# Mutating a nanobody against Mini-ribonuclease 3

The target is Mini-ribonuclease 3 from Bacillota.

Target sequence: MDNQSLEPRGIKPEESPSLVLAYIGDAVYELAVREYLVQRGMVKVNQLHRTAVKYVRAGAQAKALFSLEDKLSEEEMAVVRRGRNAKSGTPPKGACVLEYRHATALEALIGYLYFKERHERVREIISMAVNEISRQ

Starting nanobody, numbered sequentially along the chain: QVQLQESGGGLVQAGGSLRLSCAASGTIYRIYASGWYRQAPGKEREFVATIFDDGDTQYADSVKGRFTISRDNAKNTVYLQMNSLKPEDTAVYYCAVLARSGGVNLYWGQGTQVTVSS

Folding the sequences together gives this model.
Amino acid sequence: MDNQSLEPRGIKPEESPSLVLAYIGDAVYELAVREYLVQRGMVKVNQLHRTAVKYVRAGAQAKALFSLEDKLSEEEMAVVRRGRNAKSGTPPKGACVLEYRHATALEALIGYLYFKERHERVREIISMAVNEISRQ
Amino acid sequence: QVQLQESGGGLVQAGGSLRLSCAASGTIYRIYASGWYRQAPGKEREFVATIFDDGDTQYADSVKGRFTISRDNAKNTVYLQMNSLKPEDTAVYYCAVLARSGGVNLYWGQGTQVTVSS
């Protein structure tokens, strides 16, 4: 266990493809949403799943990103623009490309900050996103 | 409350050109992205082109090199220049806009018919 640490070379998020960052950011964001719902007393898994969809669907993530627009640093905005511009082929059925690209941008930002080990900033970004979506 | 008015559709021979316009009106504080989609009879709506607020563009592979999306920010209008039209381009073309008008919402136009004859 003590000698089981990963390779000493970490992930360099500046050099990582935006879709790889979004892949990780998707998981980080969803974990945070699930923790939020459990902490609010929701214990039935079917209810958790249905409620979590409200926060993780592309339209909600896109709206959350726009609510953050004036609170991001230049570095963070650069990550968002790269994530928005990353091509991932055909969007999921029923998704608007405009919303899907911005949802990917939010996830890429979260993944970037996660790999930078800026965990307080990750929590701050996700908290603002969840709060925006909850006000609906 | 944002309304989108599409224009510029019509009938054209294969190889021809059309320019679609989509004017946004109403209370608009900011436009984050504008795009064009199309739907042929019996088919799912498909992505055609997007322009973002910083001027970056994206296109479906089927239209790349033939179609150009552009905008006029002073008029809140987005355009689709369609060149080298093919019968396969026949569809209803829809404008979509992500805009802040209070909250941020996705708005859709009513569509304009494009018909390309062989």

All structures and mutation effects here come from computer prediction, with none measured.

## Mutant 1

What does G35F, in the nanobody's CDR1, do to the starting design?

Prediction: The mutant ranks lower. Neither it nor the parent settles into a reliable pose, so contacts cannot explain the drop. Gly35 stays.

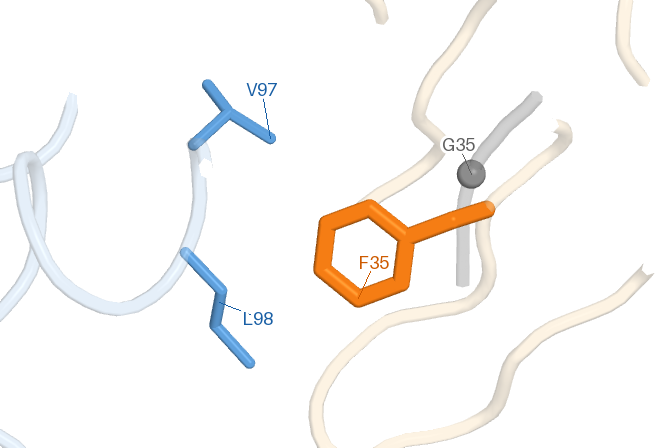
G35F near target Val97 and Leu98, with the old side chain in gray, the new one in orange and target residues in blue. Each close-up shows one of several predicted models, with close polar atoms joined by dashes; the text follows the consensus of the predictions, so the two can differ.

## Mutant 2

How does A33W, also in CDR1, compare with the parent?

Prediction: The modelled interaction gets weaker. Tryptophan needs far more room than alanine, but with both poses uncertain, crowding is only a guess. Ala33 stays.

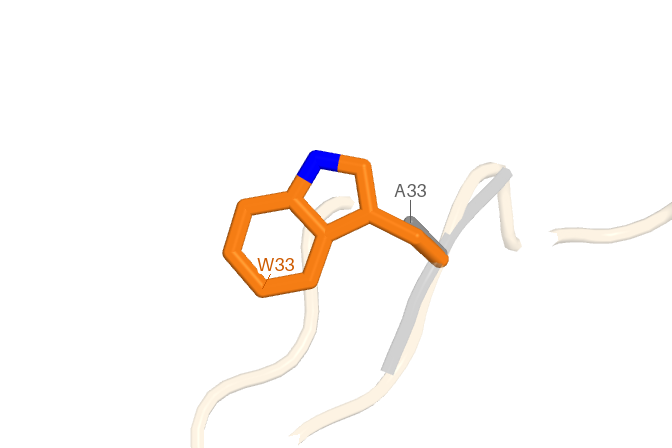
A33W, with the old binder laid onto the new pose and no target residue near enough to draw.

## Mutant 3

What follows from D53P in CDR2?

Prediction: It ranks below the parent. Proline removes a negative charge and restricts the backbone, though there is no trustworthy pose to show whether either matters. Asp53 is retained.

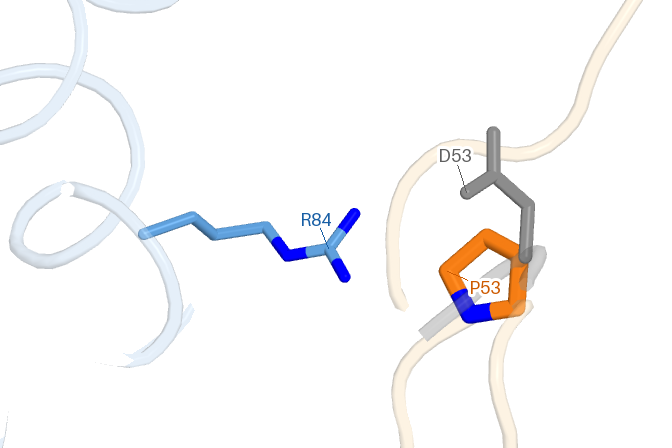
D53P beside target Arg84.

## Mutant 4

How does G35I, a branched side chain in CDR1, fare?

Prediction: This mutant ranks lower, and its placement remains uncertain. Both isoleucine and phenylalanine lose to glycine, which may mean that position 35 has little room. The starting design remains the parent.

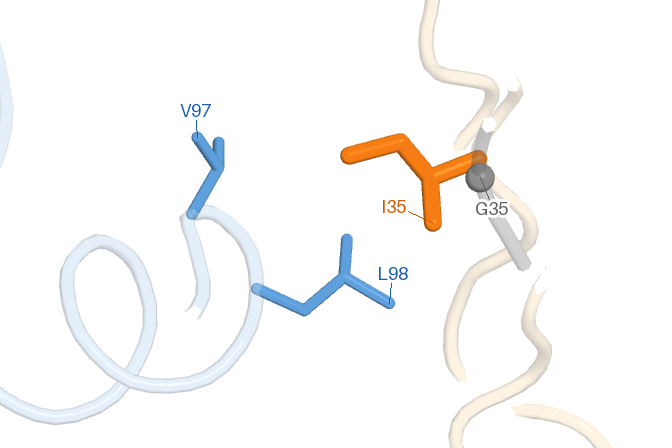
G35I near target Val97 and Leu98.

## Mutant 5

What happens when D56N turns a CDR2 acid into an amide?

Prediction: The mutant ranks higher. Where the parent has no reliable pose, this one does, with binder Asn56 resting against target Asn85. Asparagine keeps roughly the shape of aspartate without its charge, which may help in a loop that also carries Asp53 and Asp54. D56N becomes the parent.

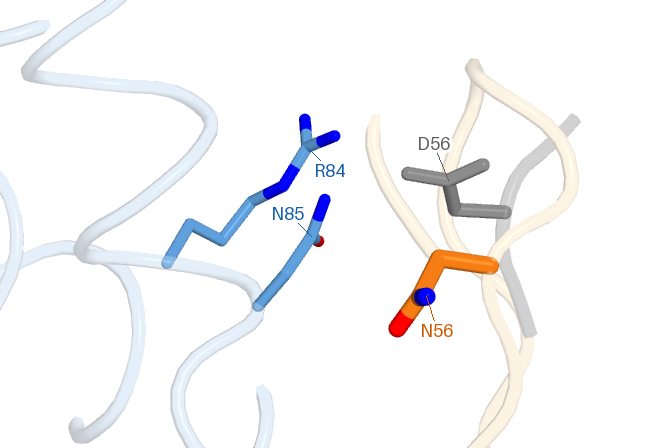
D56N beside target Arg84 and Asn85.

## Mutant 6

What is the effect of Y32L in CDR1?

Prediction: The modelled interaction weakens. In the parent, binder Tyr32 lies against target Phe66 and Glu69 and hydrogen-bonds to Glu69. With leucine, the pose becomes uncertain again. Tyrosine probably suits this spot by offering both a ring for the phenylalanine and a hydroxyl for the acid. Tyr32 stays.

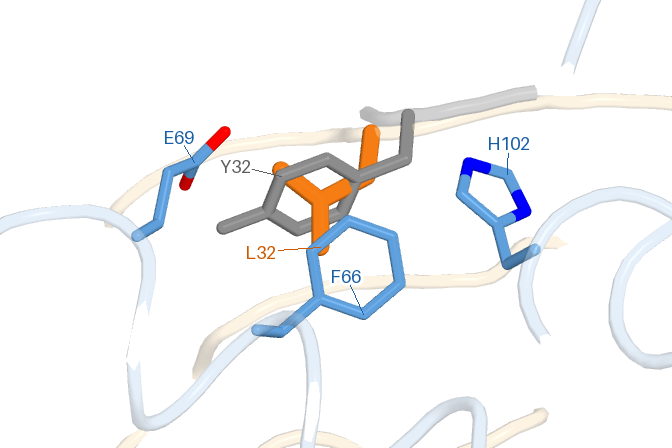
Y32L near target Phe66, Glu69 and His102.

## Mutant 7

Where does G103D, in CDR3, rank against the parent?

Prediction: It ranks higher. Binder Gly103 makes no consistent target contact, while Asp103 comes near the like charge of target Glu132. Binder Gln58 also loses its hydrogen bond to the backbone of target Asn85. These contacts do not explain the gain, although replacing a flexible glycine might steady the loop. The parent is now D56N/G103D.

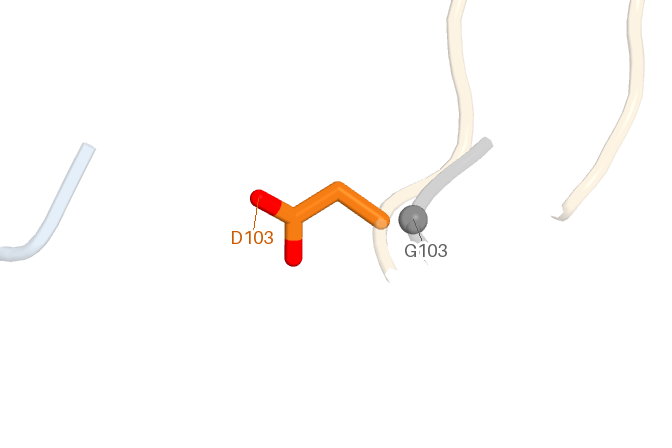
G103D, with no target residue near enough to draw.

## Mutant 8

What does shortening a CDR2 amide with Q58N do?

Prediction: The ranking falls. Binder Gln58 lies against target Arg101 and hydrogen-bonds to it, whereas Asn58 only grazes it. Binder Glu44 also loses contact with target Lys93. The amide apparently needs glutamine's extra methylene to reach its partner, so Gln58 stays.

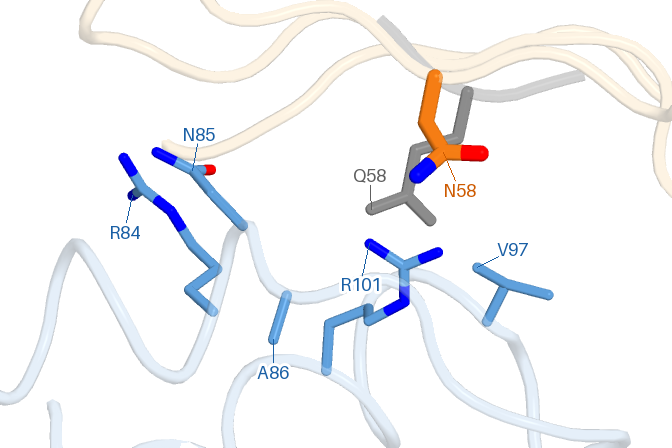
Q58N among target Arg84, Asn85, Ala86, Val97 and Arg101.

## Mutant 9

How does Y32L fare in the parent that now carries Asp103?

Prediction: It ranks lower here too. Leu32 keeps tyrosine's contact with target Phe66 but cannot hydrogen-bond to Glu69. Elsewhere, binder Val104 gains contact with target Lys63, and binder Leu98 leaves Phe66. Two losses in different parents suggest that hydrophobic contact alone is not enough at position 32, and the tyrosine is kept.

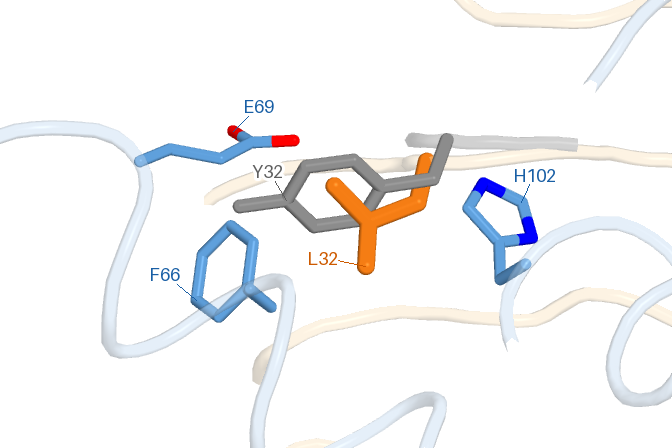
Y32L in the Asp103 parent, near target Phe66, Glu69 and His102.

## Mutant 10

What happens when N56D restores the original CDR2 residue?

Prediction: The modelled interaction gets weaker. Both side chains rest against target Asn85, and Asp56 even adds a hydrogen bond to it, so the contacts do not account for the loss. One possibility is that shielding a charge from water costs more than the bond returns. Asparagine has now outranked aspartate in two backgrounds, and it stays.

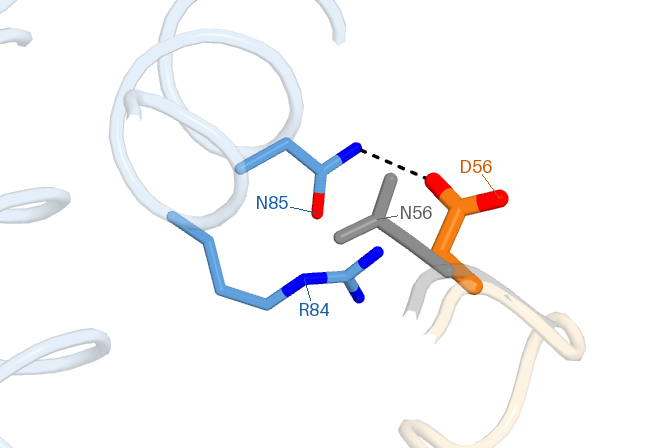
N56D beside target Arg84 and Asn85.

## Mutant 11

How does the CDR3 mutation V104W compare?

Prediction: It ranks below the parent. Valine and tryptophan both contact target Phe66. Binder Gln58 regains its bond to the target's Asn85 backbone, but binder Ala33 leaves target Leu98, and binder Asn105 loses its hydrogen bond to target Lys63. The large ring seems to unsettle other contacts without finding a new partner. Val104 stays.

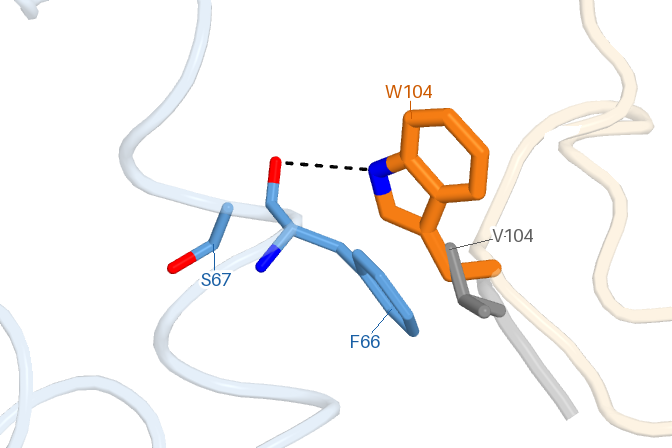
V104W near target Phe66 and Ser67.

## Mutant 12

What comes of reversing a CDR3 charge with R100D?

Prediction: The modelled interaction gets much weaker. Binder Arg100 forms a salt bridge with target Glu69, while Asp100 has no lasting contact and may be repelled by that acid.

The changes extend to CDR2, where binder Phe52, Asp53 and Asp54 lose their packing or salt bridges with target Arg84. New contacts from binder Phe52, Asn56 and Leu98 to target Leu98, Asn85 and Glu99, respectively, do not compensate. The size of the drop probably reflects this wider rearrangement. Arg100 stays.

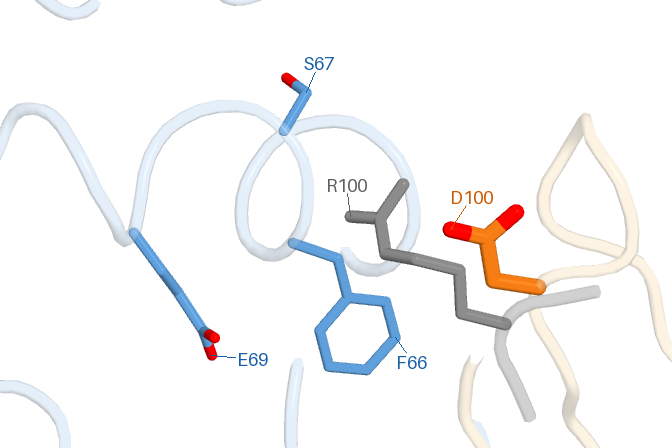
R100D near target Phe66, Ser67 and Glu69.

## Mutant 13

What does L106F, in CDR3, do to the ranking?

Prediction: The mutant ranks far lower. Binder Leu106 sits against target Cys96 and Glu99, and Phe106 keeps Cys96 but trades Glu99 for Leu98. Binder Thr50 also gains contact with target Leu98, and binder Gln58 bonds to the target's Asn85 backbone. Little here explains so large a loss, though a flat, rigid ring may fit less well than leucine. Leu106 is retained.

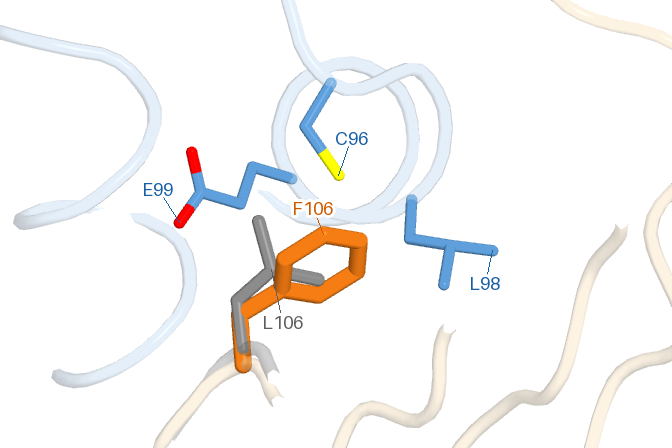
L106F against target Cys96, Leu98 and Glu99.

## Mutant 14

What happens when T50V swaps a hydroxyl for a methyl in CDR2?

Prediction: The modelled interaction gets much stronger. Binder Thr50 only brushes target Val97 and Leu98, whereas Val50 packs against Leu98. Binder Leu106 joins it there, binder Gln58 regains its bond to the target's Asn85 backbone, and binder Glu44 leaves target Lys93.

Valine and threonine are nearly the same shape, so the gain probably comes from removing a polar group beside a hydrophobic patch. The Gln58 bond is a less likely cause, since it also appears in mutants that rank lower. The parent becomes T50V/D56N/G103D.

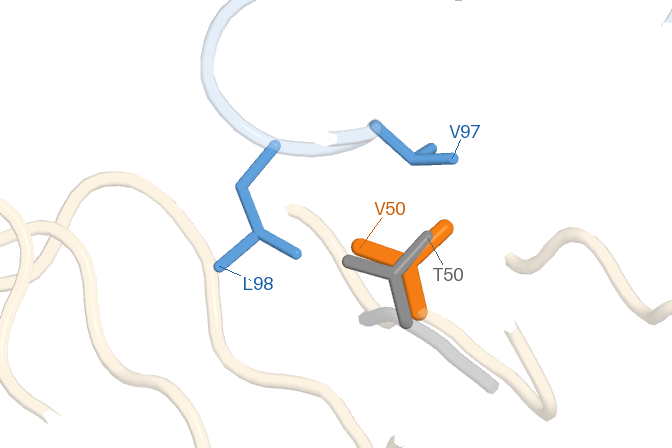
T50V beside target Val97 and Leu98.

## Mutant 15

What is the effect of L98Q in the binder's CDR3?

Prediction: It ranks far below the parent. Like leucine, Gln98 contacts target Phe66 and Leu98, and it adds a hydrogen bond to target His102. At target Leu98, binder Tyr37 gains contact while binder Leu106 loses it. Placing an amide between hydrophobic residues likely costs more than the new bond supplies. The binder keeps Leu98.

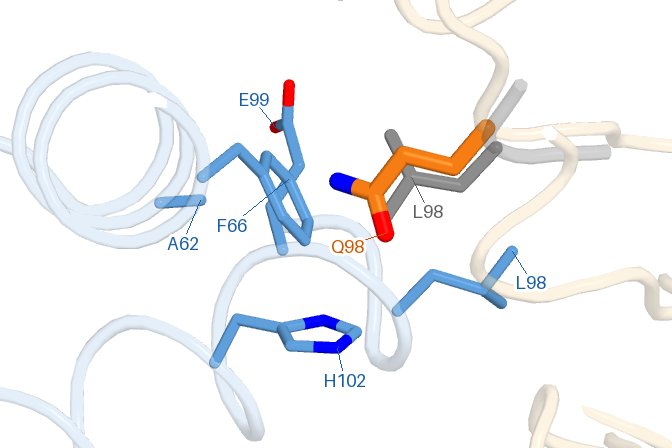
L98Q among target Ala62, Phe66, Leu98, Glu99 and His102.

## Mutant 16

How does D54N, another acid-to-amide mutation in CDR2, fare?

Prediction: The modelled interaction weakens sharply. Asn54 keeps aspartate's hydrogen bond to target Asn85 but loses the salt bridge with Arg84. Binder Phe52 also comes away from target Arg84 and His102, and binder Tyr37 from target Cys96. Unlike the charge at position 56, this one has a positive partner and appears to hold the loop in place. Asp54 stays.

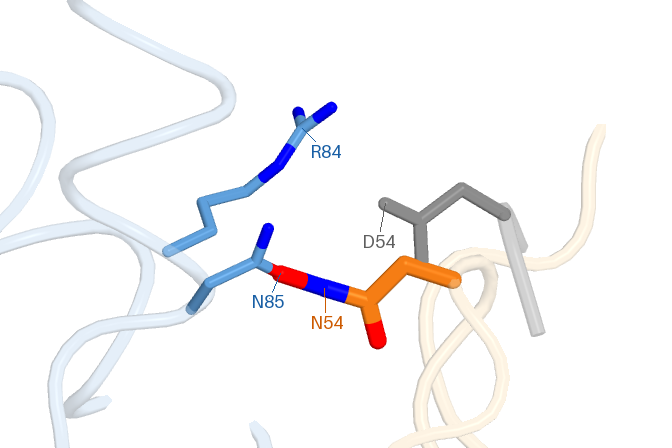
D54N beside target Arg84 and Asn85.

## Mutant 17

What does R30S, in CDR1, change?

Prediction: The ranking is essentially unchanged. Binder Arg30 forms a salt bridge with target Glu69, and Ser30 makes no regular contact. The bridge seems dispensable, perhaps because water competes for both charges. The parent is kept.

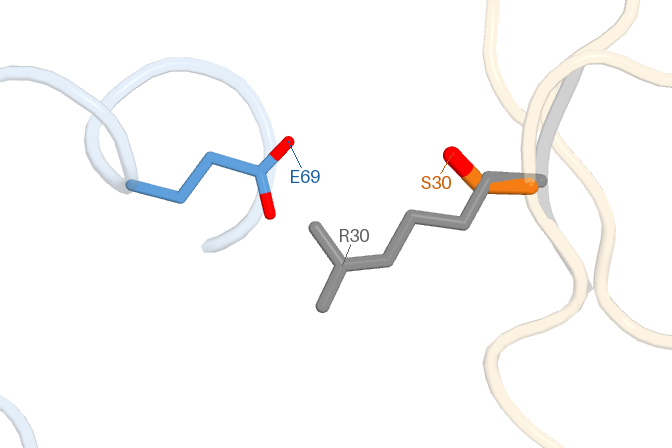
R30S near target Glu69.

## Mutant 18

How does S34F, in CDR1, compare with the parent?

Prediction: The two rank about level. Serine and phenylalanine each make only glancing contact with target Leu98, suggesting that the added bulk lies mostly outside the interface. Ser34 stays.

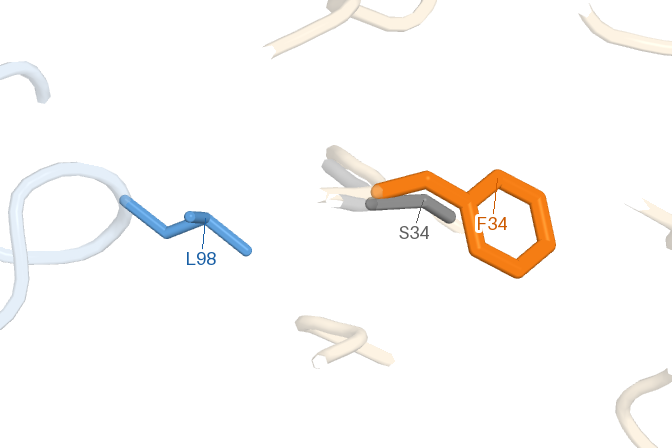
S34F near target Leu98.

## The best design

T50V/D56N/G103D ranks highest, far above the starting nanobody, and its interface is predicted with confidence.

Final sequence: QVQLQESGGGLVQAGGSLRLSCAASGTIYRIYASGWYRQAPGKEREFVAVIFDDGNTQYADSVKGRFTISRDNAKNTVYLQMNSLKPEDTAVYYCAVLARSGDVNLYWGQGTQVTVSS

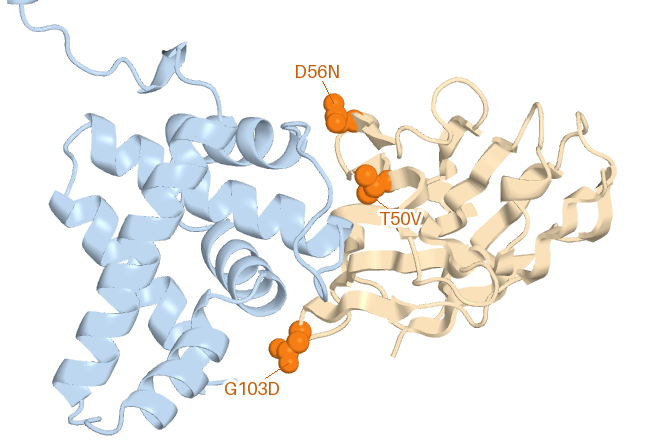
The final complex, with the target in pale blue, the binder in pale orange and the side chains that differ from the start as orange spheres.

## What the predictions favor against this target

The predictions favor modestly sized nonpolar side chains around target Phe66, Cys96, Val97 and Leu98. Binder Val50, Leu98, Val104 and Leu106 each outrank the polar or aromatic alternative tried, with Ala33 and framework Tyr37, Phe47 and Trp108 completing the patch. Nearby, Tyr32 is preferred to leucine beside target Phe66 and Glu69, and Asn105 hydrogen-bonds to target Lys63.

Around target Arg84 and Asn85, they favor carefully placed charge. Binder Asp53 and Asp54 pair with Arg84, Phe52 lies against Arg84, Arg101 and His102, and position 56 does better as neutral asparagine. Position 58 prefers glutamine's reach to target Arg101. In CDR3, arginine is strongly preferred to aspartate at 100, although its bridge to target Glu69 is not among the final contacts, and Asp103 helps for reasons that remain unclear.

The mutations to avoid put polar groups in the hydrophobic patch, neutralize Asp54, reverse the charge at 100, or add bulk at 104 and 106. Bulk at 33 and 35 also ranks lower, though without reliable poses. Positions 30 and 34 tolerate the substitutions tried, and an extra hydrogen bond alone is no guarantee of a stronger predicted interaction.